# Side-chain recognition between a minibinder and dual specificity protein phosphatase 15

The starting design is a 75-residue minibinder whose two helices, joined by a loop, lie against dual specificity protein phosphatase 15 from Archelosauria.

Target sequence: MGNGMNKVLPGLYLGNFIDAKDLEQLSRNKITHIISIHESPQPLLQEMTYLRIPLPDTPEANIKKHFKECISFIHYCRLHGGNCLVHCLAGISRSTTIVVAYVMAVTELSWQEVLQAVRAVRPIANPNPGFKQQLEEFGHGPARKIHRHLEQRYGADTFNDEEEIRLLLPADREGTDGPLQGLVPRSRDIKNTVPFLLRVKQTFSCIPTCLK

Starting binder sequence: GDEQLEEDLILYIEFYKAQYRALKKFLNAGLNGEYEGFTKEQEKEIKKEMKKQEKYVKLSKKKLKEVRARIKAAQ

Folding the sequences together gives this model.
Amino acid sequence: MGNGMNKVLPGLYLGNFIDAKDLEQLSRNKITHIISIHESPQPLLQEMTYLRIPLPDTPEANIKKHFKECISFIHYCRLHGGNCLVHCLAGISRSTTIVVAYVMAVTELSWQEVLQAVRAVRPIANPNPGFKQQLEEFGHGPARKIHRHLEQRYGADTFNDEEEIRLLLPADREGTDGPLQGLVPRSRDIKNTVPFLLRVKQTFSCIPTCLK
Amino acid sequence: GDEQLEEDLILYIEFYKAQYRALKKFLNAGLNGEYEGFTKEQEKEIKKEMKKQEKYVKLSKKKLKEVRARIKAAQ
């Protein structure tokens, strides 16, 4: 069936709206909670806990006002042994922004560092420019405030999230950045195209049953 | 039913268009030298994948037209 949803942290997945309706993926990844960031209502699956955020993918949309709510939803899910899928239409901009904001709140990483790690597992992840600006603003204080609120409300957790995020980064990558770095071969791997081409195919090879 | 299938097909069209745009941005970044080691083989495979997205948009639009005709005929 194609590449499916991607694991970013233990208990946290990023995907598109097809992933959110794919019962096999949901069962395999033991998804219990879903954040859906999309303008249109969608049918709710039985036995899932939903947070629905109607929001367009435009630079002017105010996504940061939803950060605290989404972050609390994800963190509560993970603390109680659940697995959360964060998705939008294509899993590129809106859902990526929420995932990046969450990781910023539970680590000391900048949005650029977090996005680099997310792109290592989901190469097309790319918040729109307005969302990137909102993530930049989030990193100038609000992320640490939310982190303190999570610790006050739920106590210190035993997740090693900064360590886990670093595990997503390729071992031979040194200070690299760029919008599509996860699809670019590492320096040693520049002459080996097979893993790169497989990653491209996995990213974009999703065909719903109704089109087969 | 057909009404839900119509809604789903509208979303699939937008989904495949969004994927095409993401692939095009990736292709253009590579062609503009924004990252190291972008090869002609990688360019070719990205273009191949872009053509698949266009095919899926076309197929979804064809199916949507058929579904809408069925909905209208049942009114």

Helix 1 supplies most of the interface. Its L11, Y12 and F15 gather around target F17 and I18, its D8 forms a salt bridge with target K21, and its A22, L23 and F26 meet target I124, F204 and F196, respectively. Helix 2 reaches target F196, L197, I207 and C210.

All structures and binding outcomes here are computed predictions, not measurements. Each design is built from and compared with the best so far, the incumbent.

## F26->E

With F26->E, predicted affinity rises. The helix 1 phenylalanine lies against target L183 and F196, whereas glutamate forms a salt bridge with target R119 and touches L180. The binder shifts, gaining backbone hydrogen bonds from its loop to target R186 and losing helix 2 contacts with target F196 and L197. The new charge pair plausibly outweighs the lost nonpolar contact, and this design becomes the incumbent.

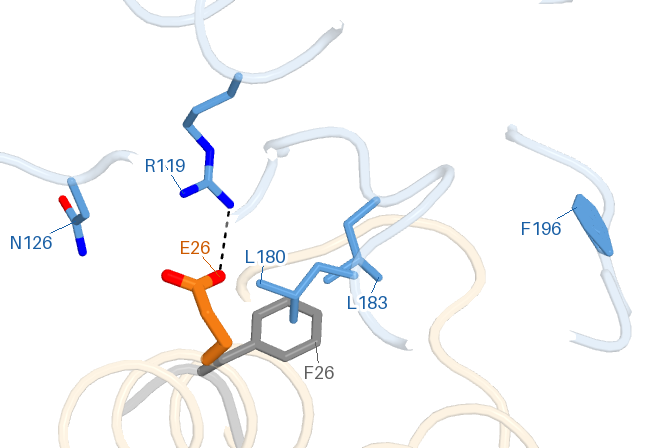
F26->E, with the old side chain gray, the new one orange and target R119, N126, L180, L183 and F196 blue. These views use one predicted model apiece and draw its polar contacts as dashes; the text goes by what most predictions agree on, which may be fewer bonds.

## E36->V

The loop change E36->V ranks lower. Both residues touch target R186, but a backbone hydrogen bond to target V184 disappears, as does the contact of binder A22 with target I92. Valine branches close to the main chain and may disfavor the loop shape that bond requires.

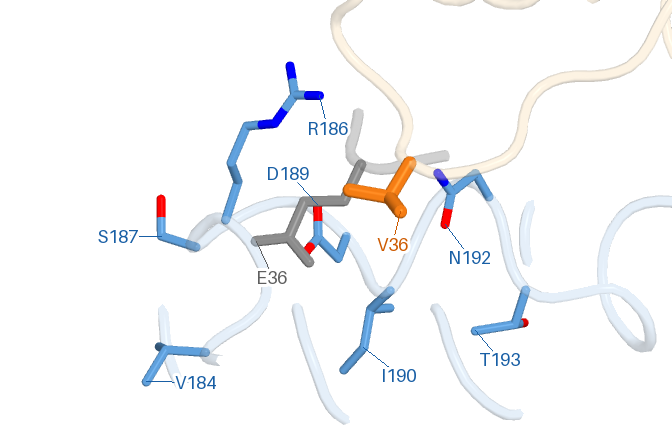
E36->V beside target V184, R186 and S187.

## Y35->F/E41->L

Predicted affinity falls steeply with Y35->F/E41->L, and the binder cannot be placed reliably. In the incumbent, loop residue Y35 hydrogen-bonds to target R119, while E41 on helix 2 pairs with target R199. Phenylalanine lacks the hydroxyl and leucine the charge, so either loss could be responsible.

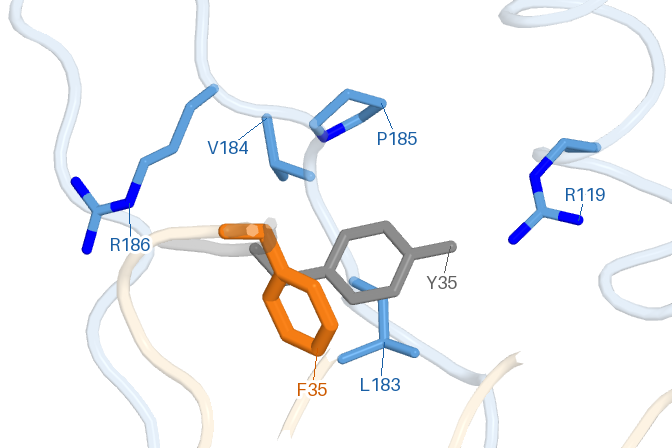
Y35->F, overlaid on the incumbent's pose, near target R119, L183, V184 and P185.

## E49->I

E49->I is predicted to be very harmful. On helix 2, glutamate touches target P179, while isoleucine engages target V200, K201 and F204. The binder moves, its E26 leaves target L180, and its loop loses the hydrogen bonds to target R186. The local hydrophobic gain may come at the expense of the wider fit.

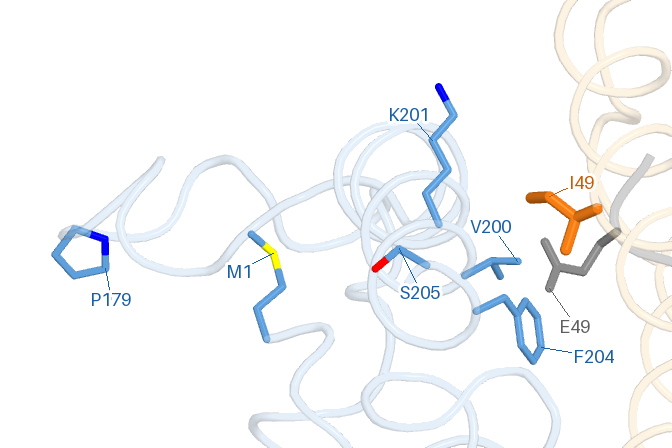
E49->I with target P179, V200, K201 and F204.

## E45->F

The design carrying E45->F ranks far lower. This helix 2 glutamate rests against target P179, and with phenylalanine no dependable arrangement emerges. The ring may be too bulky, though the original contact does little to explain so large a drop.

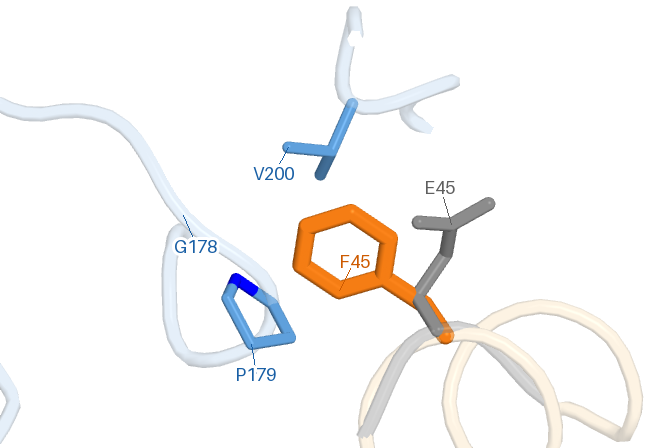
E45->F, overlaid on the incumbent's pose, near target G178, P179 and V200.

## L5->I/L23->D

Together, L5->I/L23->D make the modelled interaction much weaker and leave the binding geometry uncertain. In the incumbent's helix 1, L5 meets target C210 and L23 grazes target P179. Aspartate, charged and poor at supporting a helix, seems the likelier cause, but the changes are not tested separately.

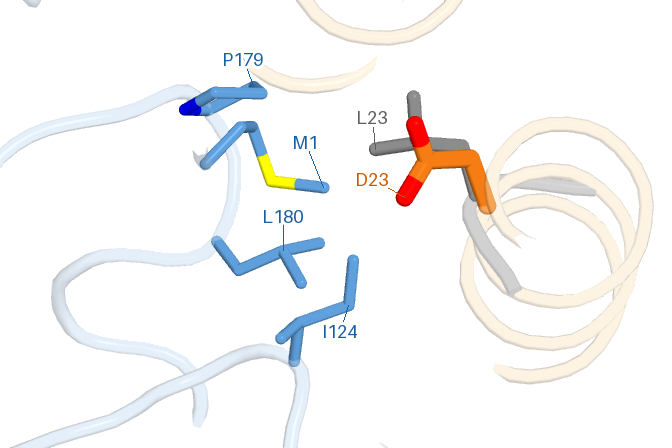
L23->D, overlaid on the incumbent's pose, near target I124, P179 and L180.

## F15->M

F15->M is predicted to be helpful. In the middle of helix 1, methionine keeps the ring's contacts with target N16, I18, L89 and A90 and gives up F17. As the binder resettles, its Q4, E14 and Y16 reach target P43, L89 and I18, respectively, although it lets go of target L180 and the hydrogen bonds to R186. A flexible nonpolar chain may let the helix seat better than a rigid ring does. The new incumbent carries M15 and E26.

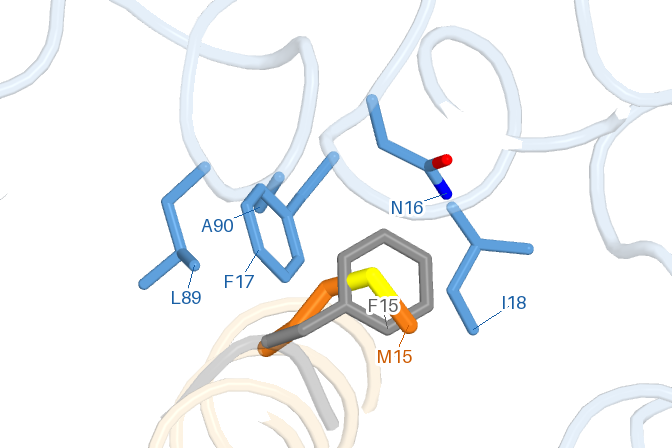
F15->M among target N16, F17, I18, L89 and A90.

## E26->D

With E26->D, predicted affinity falls sharply. Glutamate forms the salt bridge to target R119, while the aspartate design finds no convincing placement. Aspartate has the same charge but is one methylene shorter, which suggests that reach matters. Its lower helix propensity may also contribute.

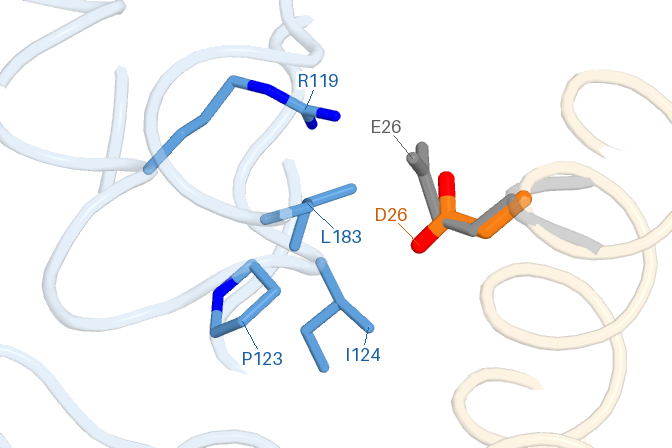
E26->D, overlaid on the incumbent's pose, near target R119, P123 and I124.

## A22->S/Q42->I

The pair A22->S/Q42->I ranks far below the incumbent and yields no trustworthy complex. Beforehand, A22 on helix 1 nestles against target I92 and I124, and Q42 on helix 2 meets target F196 and L197. A hydroxyl may sit badly between the target's isoleucines, but the effect of the helix 2 change cannot be separated out.

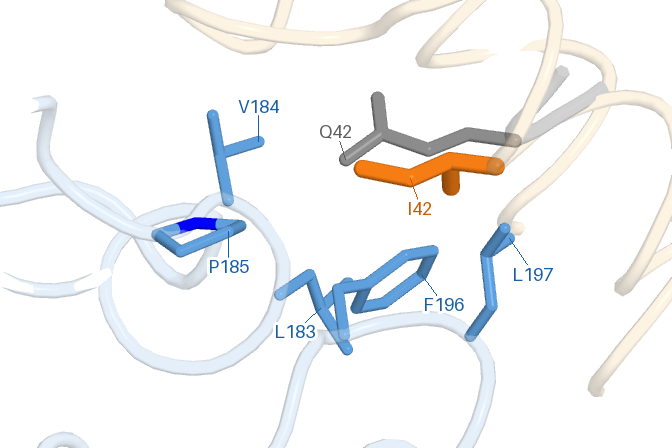
Q42->I, overlaid on the incumbent's pose, near target L183, F196 and L197.

## L11->P/Y35->A

L11->P/Y35->A is predicted to be severely harmful, leaving the binder's position unresolved. In the incumbent, L11 fits against target F17, H38 and L89, and Y35 hydrogen-bonds to target R119. Proline tends to disrupt a helix and alanine cannot replace the tyrosine's hydroxyl, so either change could do the damage.

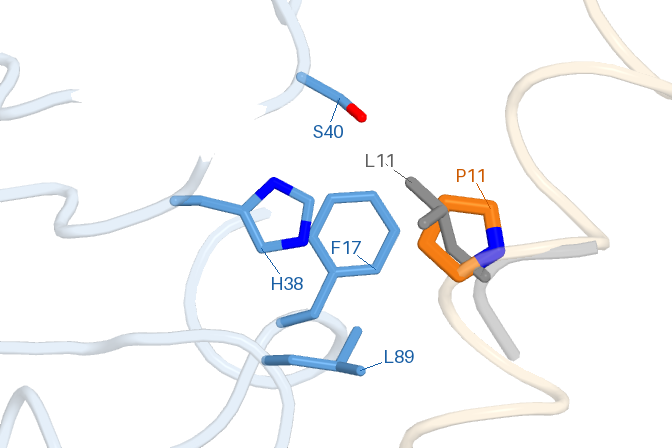
L11->P, overlaid on the incumbent's pose, near target F17, H38 and L89.

## E14->F

Predicted affinity holds about level with E14->F. The helix 1 glutamate lies against target L89, which the ring only brushes, and a shift brings binder Q53 onto target F204. Added hydrophobic surface appears to find little use here, and the incumbent keeps E14.

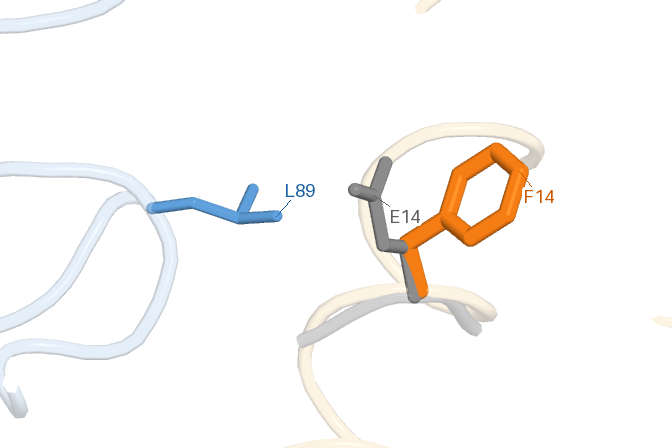
E14->F beside target L89.

## Y16->F/E49->Q

The modelled interaction gets stronger with Y16->F/E49->Q. Binder position 16 keeps target I18 and adds L211, while position 49 keeps target F204 and adds V200. The binder also shifts, so that its E45 meets target V200, its Q53 meets target F204, and its K52 hydrogen-bonds to that phenylalanine's backbone. Shedding a hydroxyl and a charge plausibly suits these nonpolar surfaces, though neither change can be credited alone. Both pass into the incumbent.

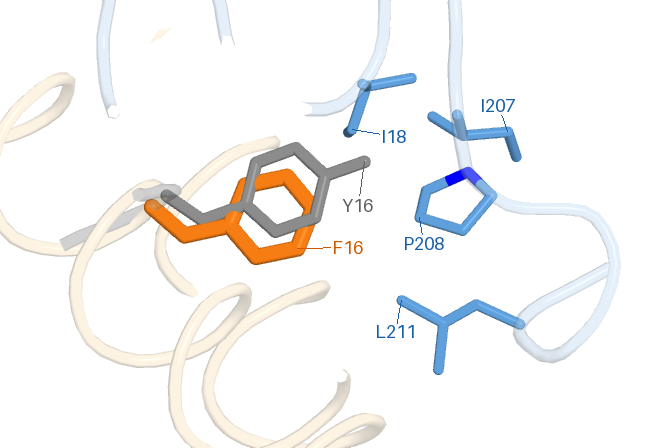
Y16->F with target I18, I207, P208 and L211.

## Q19->R

Q19->R ranks much lower. The helix 1 glutamine touches target F204 and hydrogen-bonds to target N16, a bond that arginine loses. Binder F16, A22 and L23 also part from target I18, I92 and I124, respectively, suggesting that the long, charged chain pries the helix away.

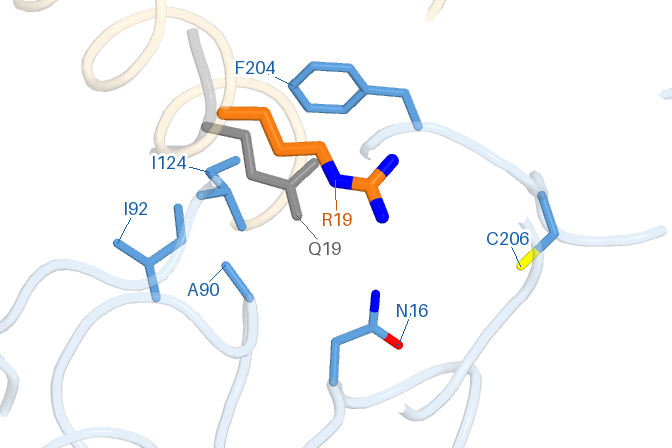
Q19->R among target N16, I92, I124 and F204.

## Q19->S/E41->V

Q19->S/E41->V is predicted to be harmless, with no clear gain. Serine stays against target F204 without the bond to N16, valine keeps target L197 and adds T193, and binder F16 gains target P208. Unless these additions mask a loss, the hydrogen bond is dispensable, which points to size or charge as the trouble with arginine. The incumbent stands.

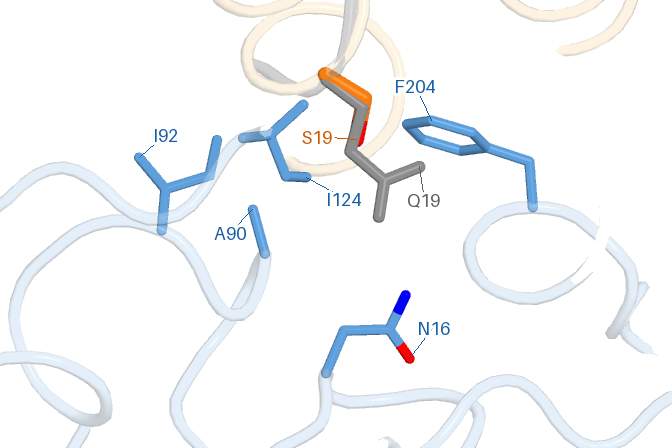
Q19->S among target N16, A90, I92 and F204.

## Q42->D

The ranking hardly moves with Q42->D. Glutamine contacts target F196, whereas aspartate only skims target L197. Binder E45 leaves target V200, and binder K52 loses its hydrogen bond to target F204. These contacts apparently contribute little, and the change is not carried forward.

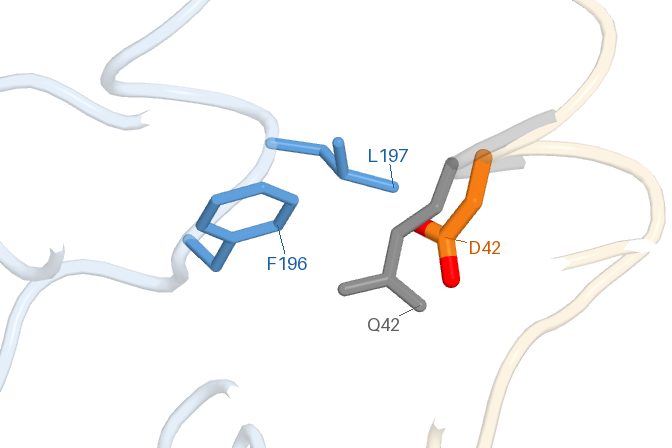
Q42->D beside target F196 and L197.

## E36->D

E36->D leaves the modelled interaction about as strong as before. In this incumbent the loop glutamate has no consistent partner, and aspartate merely grazes target R188. Binder F16, F38 and K52 gain contacts with target P208, F196 and I207, respectively, without evident benefit, so E36 stays.

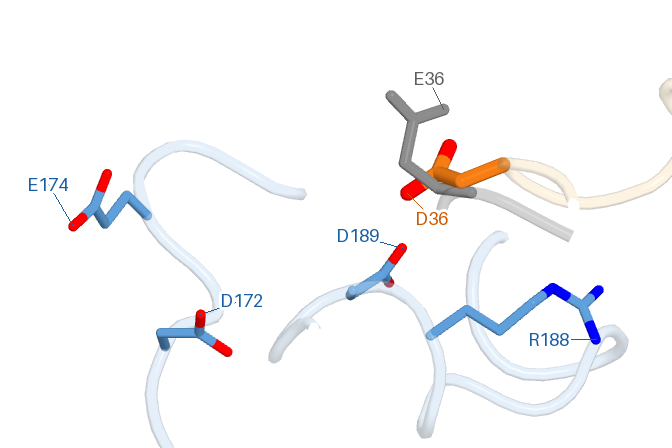
E36->D near target D172, E174, R188 and D189.

## Q49->F

Predicted affinity falls with Q49->F. Glutamine lies against target V200 and F204, and the ring trades F204 for K201. Binder F38 gains target F196, but binder E45 loses target V200 and K201, and the bond from binder K52 to target F204 breaks. The ring seems to displace its neighbors from the surface.

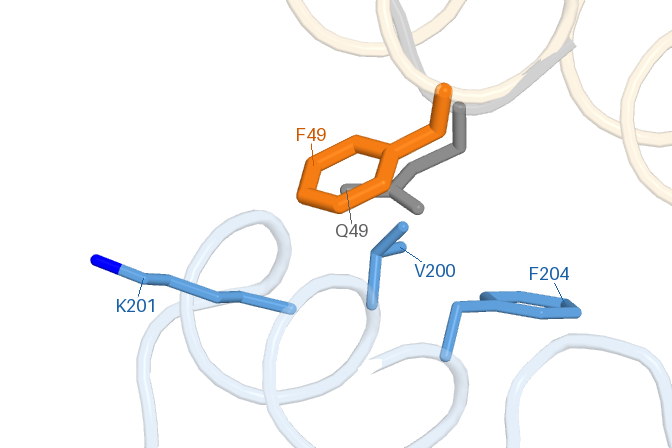
Q49->F beside target V200, K201 and F204.

## L11->S/L59->V

The design with L11->S/L59->V ranks far lower and has no well-defined binding mode. In the incumbent, L11 covers target F17, H38 and L89, while L59 on helix 2 scarcely reaches target L211. Putting a small polar residue at position 11 is the likelier cause, although valine could also disturb the binder's fold.

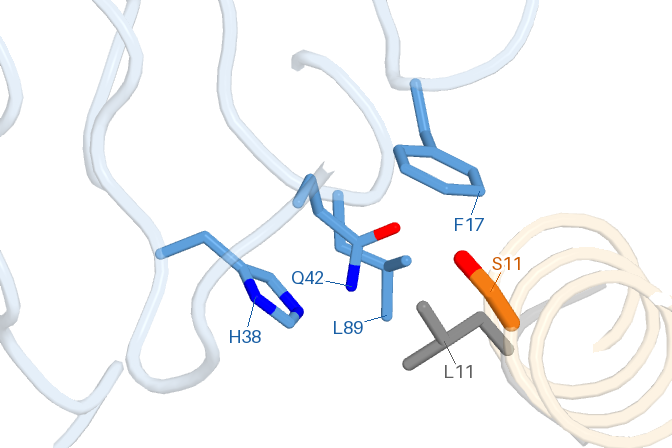
L11->S, overlaid on the incumbent's pose, near target F17, H38 and L89.

## The best design: F15->M/Y16->F/F26->E/E49->Q

This combination ranks far higher than the start, and its interface is predicted with confidence.

Final binder sequence: GDEQLEEDLILYIEMFKAQYRALKKELNAGLNGEYEGFTKEQEKEIKKQMKKQEKYVKLSKKKLKEVRARIKAAQ

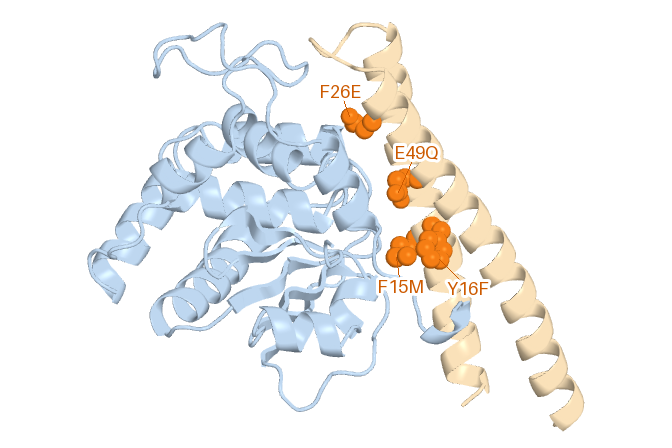
The whole complex, with the target pale blue, the binder pale orange and the side chains that differ from the start as orange spheres.

## What this target wants from a binder

The predictions favor a largely nonpolar face on helix 1. Binder L11, Y12, M15 and F16 cover the patch around target F17, I18 and L89, with methionine preferred to phenylalanine at 15, while binder A22 and L23 meet target I124. Designs with proline or serine at 11, serine at 22 or aspartate at 23 rank poorly, although each carries a second change.

Polar contacts flank this face: binder D8 pairs with target K21, and binder E26 and Y35 hold target R119. Position 26 favors glutamate over phenylalanine and, strongly, over aspartate. Tyrosine at 35 appears worth keeping, on the evidence of paired changes only. Position 19 accepts glutamine or, in a paired design, serine, but arginine there is best avoided.

On helix 2, the predictions favor E45 and Q49, polar side chains whose aliphatic portions can lie along the surface around target V200. Large hydrophobic replacements at these positions rank lower, even when they make new contacts. Binder positions 14 and 42 show some tolerance, and 36 accepts aspartate, though valine ranks lower in an earlier incumbent. Overall, predicted affinity seems to depend more on side chains that let both helices settle than on added hydrophobic bulk.